Student: What is the target, and where does the binder sit on it?

Tutor: It is PqqD, bacterial coenzyme PQQ synthesis protein D. The site spans a strand, neighbouring helices and their loops, mixing hydrophobic and charged side chains.

Student: The target sequence is MQTTFSEALHSNRNRLIRRTKDAISTELDGETVILNIDTGIYSGLDQVGTTIWNTLAEPATFFNLKERIMADYEVSEQRCSDDLCAFLDELLKNRLITLDDGETA

The starting binder, a nanobody, is QVQLQESGGGLVQAGGSLRLSCAASRSIDSFNSMNWYRQPPGMQRELVATITSGGSTNYADSVKGRFTISRDRARNTVYLQMNSLKPEDTGVYYCNAVIAFGNDILSFKYWGQGTQVTVSS

Predicted starting complex, target first:
Amino acid sequence: MQTTFSEALHSNRNRLIRRTKDAISTELDGETVILNIDTGIYSGLDQVGTTIWNTLAEPATFFNLKERIMADYEVSEQRCSDDLCAFLDELLKNRLITLDDGETA
Amino acid sequence: QVQLQESGGGLVQAGGSLRLSCAASRSIDSFNSMNWYRQPPGMQRELVATITSGGSTNYADSVKGRFTISRDRARNTVYLQMNSLKPEDTGVYYCNAVIAFGNDILSFKYWGQGTQVTVSS
């Protein structure tokens, strides 16, 4: 059974989030297309998802990503946190991101 | 992981009908919308039909009145009934499922592998 992003975040809120080595991506018409080369599954991200993905070109914490979104979009902190957590859980389920192994900031 | 599997494509004469199916590996109620796209030979992929979680449908002008999107929640399947087919309907048809967050500007999309539809004159 796969660990959810929310569960992983509760264990260490400062863990770094990074793209997996199996995820390759390209931008097409303002959206991102991601292929996981191990699973062979294609995923797509729209404008905000592309912003998050581009920020993950370097490892980042959950709070780094939230701060980036709130700089560009009108959203409450609580709504941003909820939406971002759900989105990252989808990325984790699709093996597009990982969390660092127990390393704390 | 979510998988979408299209089926039902094939070769059909102009004026004929086909029904495409898109089977999902999880409840289709978990998606905000499911869509059919097509990619004609040498052209960009285009949206053909949408069904939202609430059941609202929308169609490209080129297919209105000829195509119908529907769903079977018990089978986790979305259908595209294509009637009065024309040669210009030829292309690869893709099923797409969208999970939207926030104000619908944050989304995650799942794509099927596609099914070929060829309409001969």

How should I read the comparisons?

Tutor: All structures and outcomes here are computed predictions, not measurements. Each candidate is made from, and compared with, the best design so far, the incumbent. Numbering is sequential along each chain, with no antibody scheme.

Student: How does I105G, in the binder's CDR3, change binding?

Tutor: It boosts predicted binding and becomes the incumbent. Ile105 packs against the target's Val48 and Tyr73, whereas glycine only grazes Asp46 and Val48. The binder's Phe101 shifts from target Asp83 to Glu90, its Gly102 loses a backbone hydrogen bond to Asp83, and its Asp104 comes near that acid. These contacts don't explain the gain, though glycine may let the loop settle more comfortably.

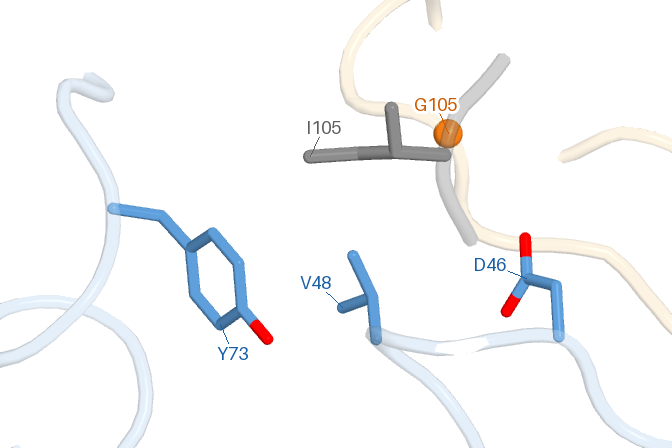
I105G beside target Asp46, Val48 and Tyr73, with the old side chain gray, the new residue orange and the target blue. These views use one predicted model apiece and draw its polar contacts as dashes; the discussion ignores those that don't recur across predictions.

Student: If D104N were made next door, would binding suffer?

Tutor: No, it is predicted to improve, and we keep the substitution. The binder's Asp104 sits near the target's Asp83, both negative. Neutral asparagine only brushes target Val48, Glu74 and Val75, so the gain probably comes from relieving repulsion.

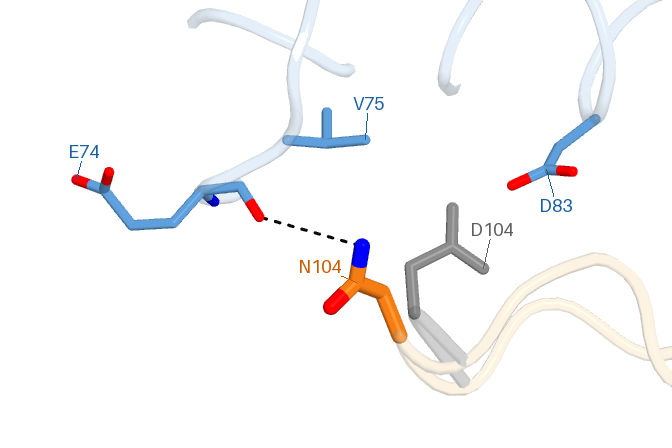
D104N with target Glu74, Val75 and Asp83.

Student: Is N104W likely to make the binder stickier?

Tutor: Yes, it is predicted to be stickier and becomes the incumbent. Where asparagine hardly touches, tryptophan packs against the target's Val48, Ile69, Tyr73, Val75, Arg79 and Asp83, and hydrogen bonds to Asp83. Its broad ring seems to suit a hydrophobic patch with an acid at the edge to accept its NH.

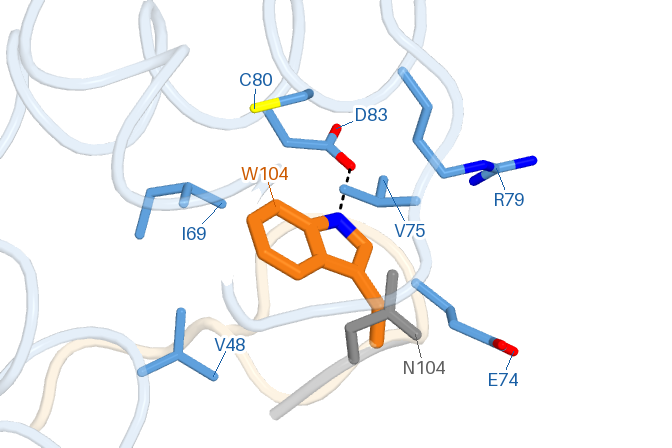
N104W among target Val48, Ile69, Glu74, Val75, Arg79, Cys80 and Asp83.

Student: Should the pair R26Q and K109H be avoided?

Tutor: No, together they boost predicted binding, and both carry forward. In CDR1, Arg26 gives up a salt bridge to the target's Glu90, and glutamine finds no steady partner. In CDR3, histidine keeps Lys109's packing and backbone hydrogen bond with target Gly44, but trades a salt bridge to Glu31 for a hydrogen bond to Asp46. Neither substitution can be credited alone.

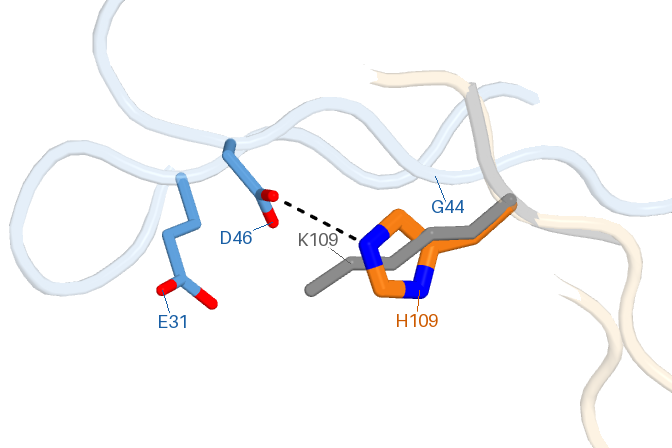
K109H with target Glu31, Gly44 and Asp46.

Student: What does W104Q do to binding?

Tutor: It erodes predicted binding, so Trp104 stays. Of tryptophan's partners on the target, glutamine retains only Val75, and the binder's Phe108 also loses its packing on target Phe87. A slim polar chain apparently cannot cover the patch as the ring does.

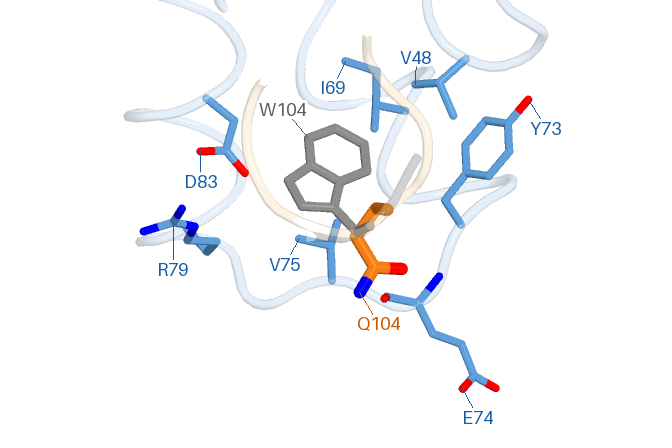
W104Q with target Val48, Ile69, Tyr73, Glu74, Val75, Arg79 and Asp83.

Student: Would binding suffer with I99L, in CDR3?

Tutor: No, it is expected to hold steady, and the incumbent remains. Both isoleucine and leucine pack against the target's Glu90. They match in size and differ in branching, which this contact seems not to distinguish.

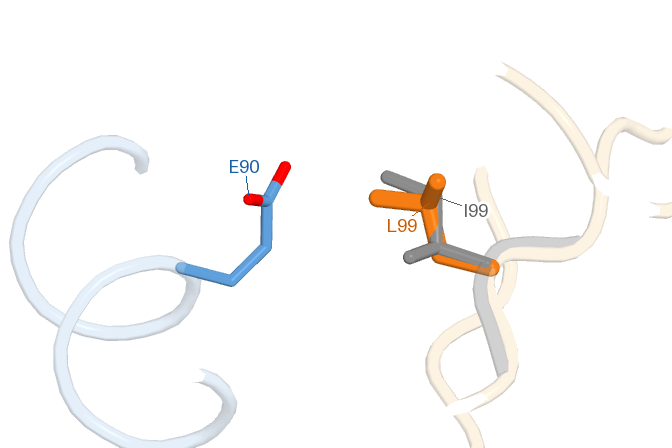
I99L beside target Glu90.

Student: Is G102R, also in CDR3, likely to strengthen the grip?

Tutor: No, the predicted grip is far weaker, so glycine stays. Gly102 only skims the target's Asp83, while arginine puts a positive charge near target Arg79. The binder's Phe101 also slips from target Glu90 toward Asp83. Repulsion may contribute, as may forcing a side chain into this part of the loop.

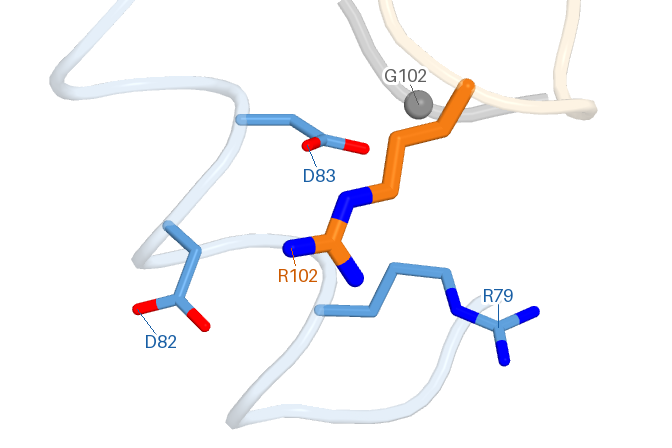
G102R with target Arg79, Asp82 and Asp83.

Student: Should we avoid Y110D, at the end of CDR3?

Tutor: Yes, predicted binding drops, and we retain tyrosine. Tyr110 hydrogen bonds to the target's Glu90 and Asn94 and packs on Asn94. Aspartate loses those contacts and brings a negative charge near Glu90, so lost packing and repulsion are both plausible causes.

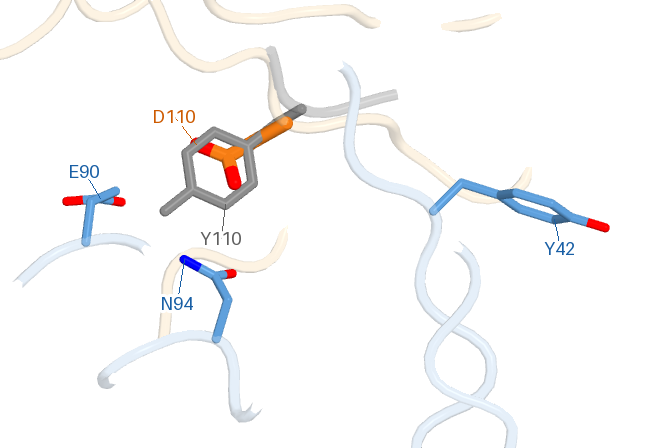
Y110D with target Tyr42, Glu90 and Asn94.

Student: How do L106S and F108Y together change binding?

Tutor: They erode predicted binding severely, and neither is kept. In the incumbent's CDR3, Leu106 packs on the target's Val48, Asp83 and Phe87, while Phe108 nestles among Ser43, Leu45, Phe87, Glu90, Leu91, Asn94 and Leu96. This candidate has no reliable placement, so its contacts are unknown. Both substitutions bring hydroxyls to largely hydrophobic surroundings, but we can't apportion the blame.

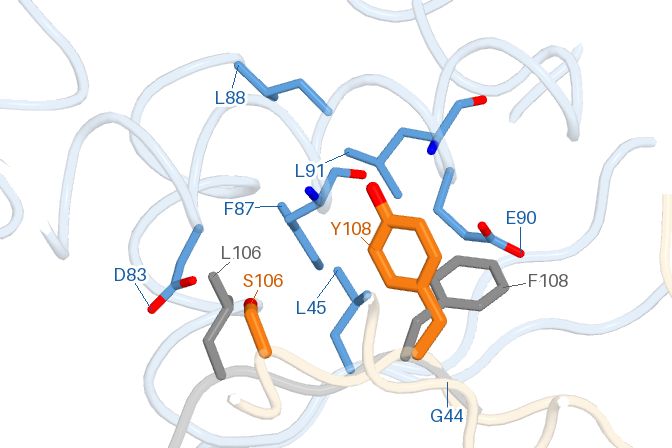
L106S and F108Y overlaid on the incumbent's pose, with target Gly44, Leu45, Asp83, Phe87, Leu88, Glu90 and Leu91.

Student: If W104D were made, would binding suffer?

Tutor: Yes, greatly, by prediction, so the incumbent stands. Aspartate only grazes the target's Val48 and Val75, losing tryptophan's packing and hydrogen bond. The binder's Phe108 also leaves target Phe87, and its framework Gln113 loses a hydrogen bond to the backbone of target Gly40. A short acid seems ill suited to a hydrophobic patch bordered by acids.

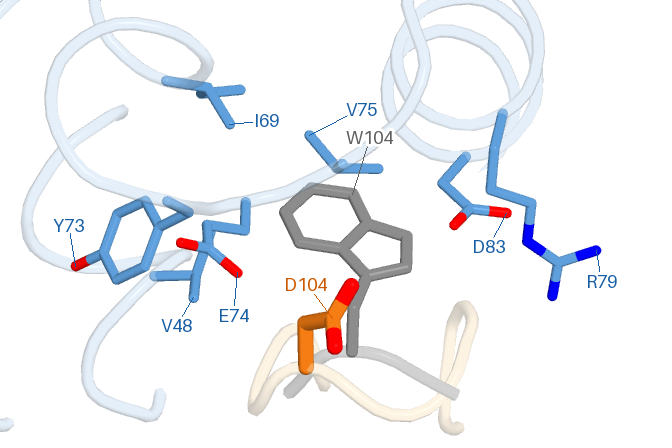
W104D with target Val48, Ile69, Tyr73, Glu74, Val75, Arg79 and Asp83.

Student: Are G105F and Y110S together likely to make it stickier?

Tutor: No, it is predicted to be much less sticky, and both are dropped. Unlike glycine, Phe105 packs on the target's Val48, Tyr73 and Val75, but Ser110 loses tyrosine's hold on Glu90 and Asn94 and merely brushes Tyr42. The binder's Val2 gains a backbone hydrogen bond to target Asn94, while its Phe108 loses target Phe87. Either substitution could be responsible, and added contacts evidently don't guarantee a gain.

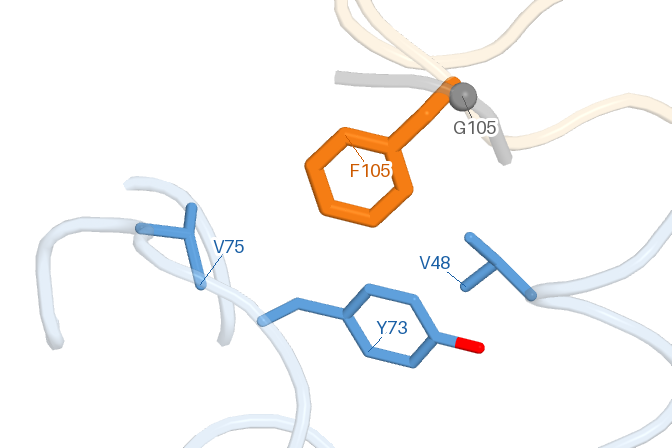
G105F with target Val48, Tyr73 and Val75.

Student: Should W104G be avoided?

Tutor: Yes, predicted binding falls sharply, so we keep tryptophan. Glycine gives up all the ring's contacts and only skims the target's Asp46. The binder's Gly102 gains a backbone hydrogen bond to target Asp83, and its Leu106 reaches target Ile52, but these apparently can't compensate. With no charge introduced, the loss points to the ring itself.

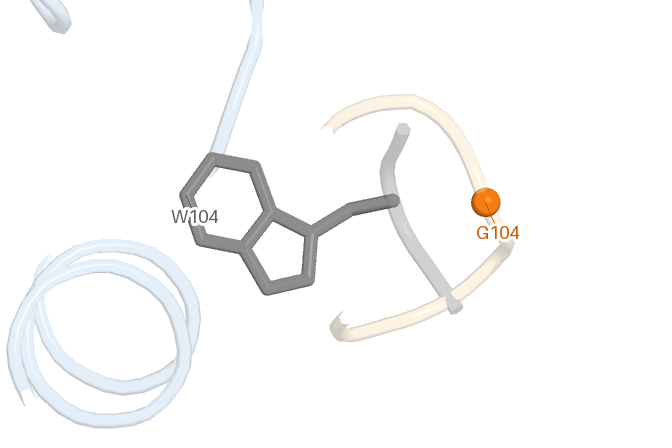
W104G, with the old binder overlaid on the new pose and no target residue near enough to draw.

Student: What happens to binding with W104D plus H109K?

Tutor: It weakens greatly in the prediction, and the incumbent stays. Asp104 has no steady contact in place of tryptophan's packing. Lys109 keeps the contacts with target Gly44 and regains the Glu31 salt bridge, losing histidine's bond to Asp46. The binder's Gln113 again loses target Gly40. W104D alone already causes a large drop, so this says little about lysine, except that it is no rescue.

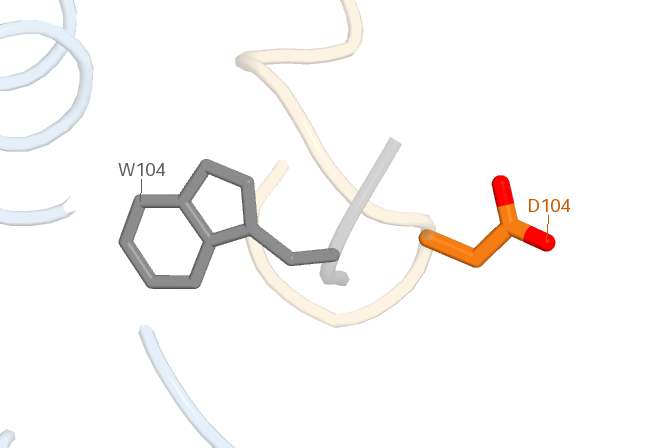
W104D in this pair, with the old binder overlaid on the new pose and no target residue near enough to draw.

Student: Would G102Y hurt binding?

Tutor: Yes, the predicted loss is large, and glycine remains. Tyrosine, like glycine, only grazes the target's Asp83, and the binder's Leu106 gains target Ile52, so the contacts don't explain it. Since both arginine and uncharged tyrosine fare poorly, I infer that the loop needs glycine's small size or backbone freedom here.

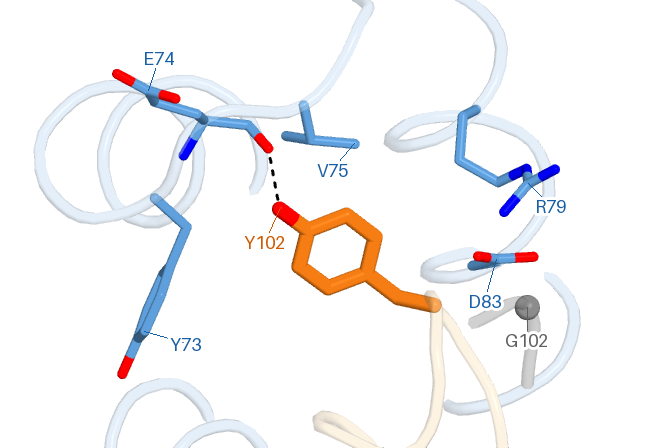
G102Y with target Tyr73, Glu74, Val75, Arg79 and Asp83.

Student: Is L106K likely to make the binder hold more tightly?

Tutor: No, the modelled hold is far weaker, so leucine stays. The binder adopts a different pose. Instead of leucine's packing on target Val48, Asp83 and Phe87, lysine lies against Glu31, Gly44, Leu45 and Asp46, forming a salt bridge to Glu31 and a backbone hydrogen bond with Gly44. Presumably leucine's hydrophobic seat cannot accommodate the charge.

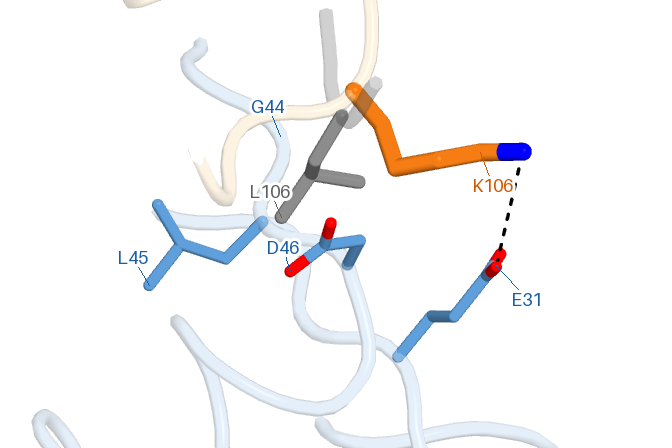
L106K, with the old binder overlaid on the new pose, beside target Glu31, Gly44, Leu45 and Asp46.

Student: Should I99L with Y110F be avoided?

Tutor: Not necessarily; the pair is predicted to be neutral, leaving the incumbent in place. Leu99 still packs on the target's Glu90. Phe110 loses tyrosine's hydrogen bonds and only lightly touches target Tyr42, Glu90 and Asn94. Since I99L alone is also neutral, tyrosine's hydroxyl appears dispensable, and an uncharged ring may be what counts.

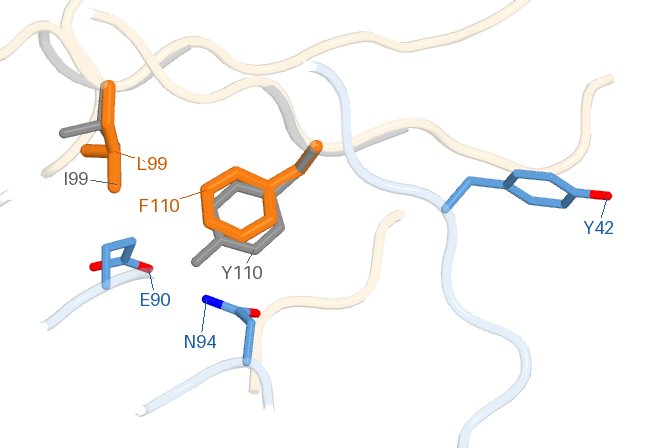
I99L and Y110F with target Tyr42, Glu90 and Asn94.

Student: How does L106F change binding?

Tutor: It erodes predicted binding and is not kept. Phenylalanine retains leucine's target partners, adding packing on Ile52 and a backbone hydrogen bond to Asp46, and the binder's Phe101 gains target Asp83. However, the binder's Phe108 loses target Phe87 and its Gln113 loses target Gly40. The larger ring may displace its neighbours from their best positions.

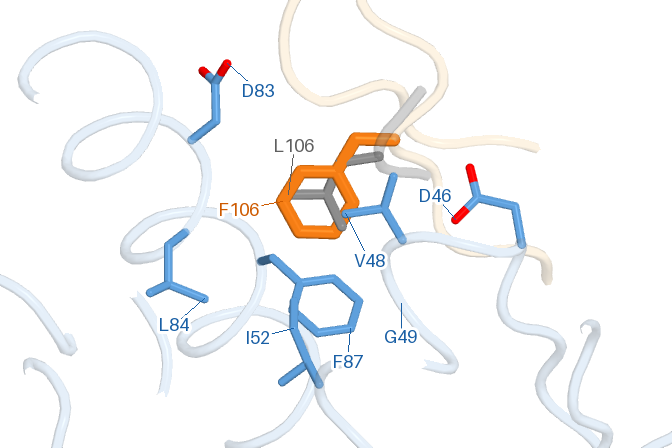
L106F among target Asp46, Val48, Gly49, Ile52, Asp83, Leu84 and Phe87.

Student: If F108Q were made, would binding suffer?

Tutor: Yes, it is predicted to suffer greatly, and phenylalanine stays. Phe108 fills the hollow lined by the target's Leu45, Phe87, Leu91 and Leu96. With glutamine, no dependable pose emerges, so there are no new contacts to read. That suggests the ring is an anchor a polar amide cannot replace.

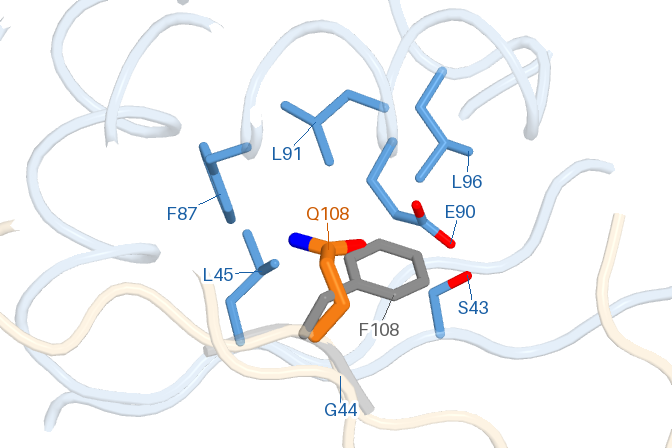
F108Q overlaid on the incumbent's pose, with target Ser43, Gly44, Leu45, Phe87, Glu90, Leu91 and Leu96.

Student: Which design is best overall?

Tutor: The one carrying R26Q, D104W, I105G and K109H. Its predicted binding is far better than the start's, with a confidently modelled interface. Its sequence is QVQLQESGGGLVQAGGSLRLSCAASQSIDSFNSMNWYRQPPGMQRELVATITSGGSTNYADSVKGRFTISRDRARNTVYLQMNSLKPEDTGVYYCNAVIAFGNWGLSFHYWGQGTQVTVSS

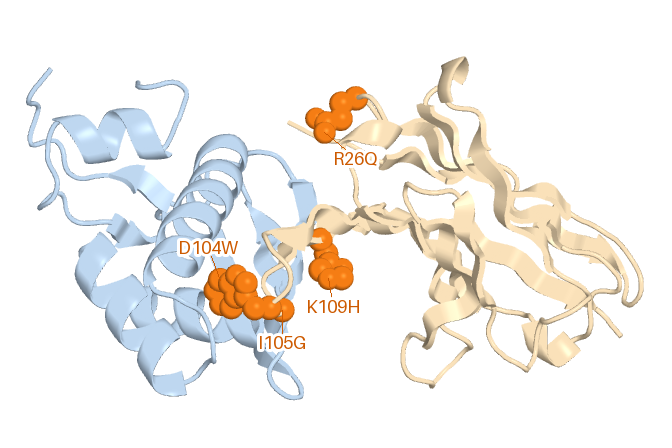
The final complex, with the target pale blue, the binder pale orange and side chains that differ from the start as orange spheres.

Student: So what does this target want from a binder?

Tutor: The predictions favor hydrophobic anchors in CDR3: tryptophan at 104, covering the target's Val48, Ile69, Tyr73 and Val75 and bonding to Asp83; leucine at 106, against target Val48 and Phe87; and phenylalanine at 108, in the hollow by target Leu45 and Leu91. Around them, they favor glycine at binder positions 102 and 105 and an aromatic ring at 110, while 99 accepts isoleucine or leucine. The binder's Gln26 and His109 are supported only as a pair.

They disfavor acids at binder positions 104 and 110, near the target's own acids, as well as bulk at 102, a larger ring at 106, and polar or charged replacements for the anchors. Extra contacts or a salt bridge seem to offer little if those anchors lose their fit.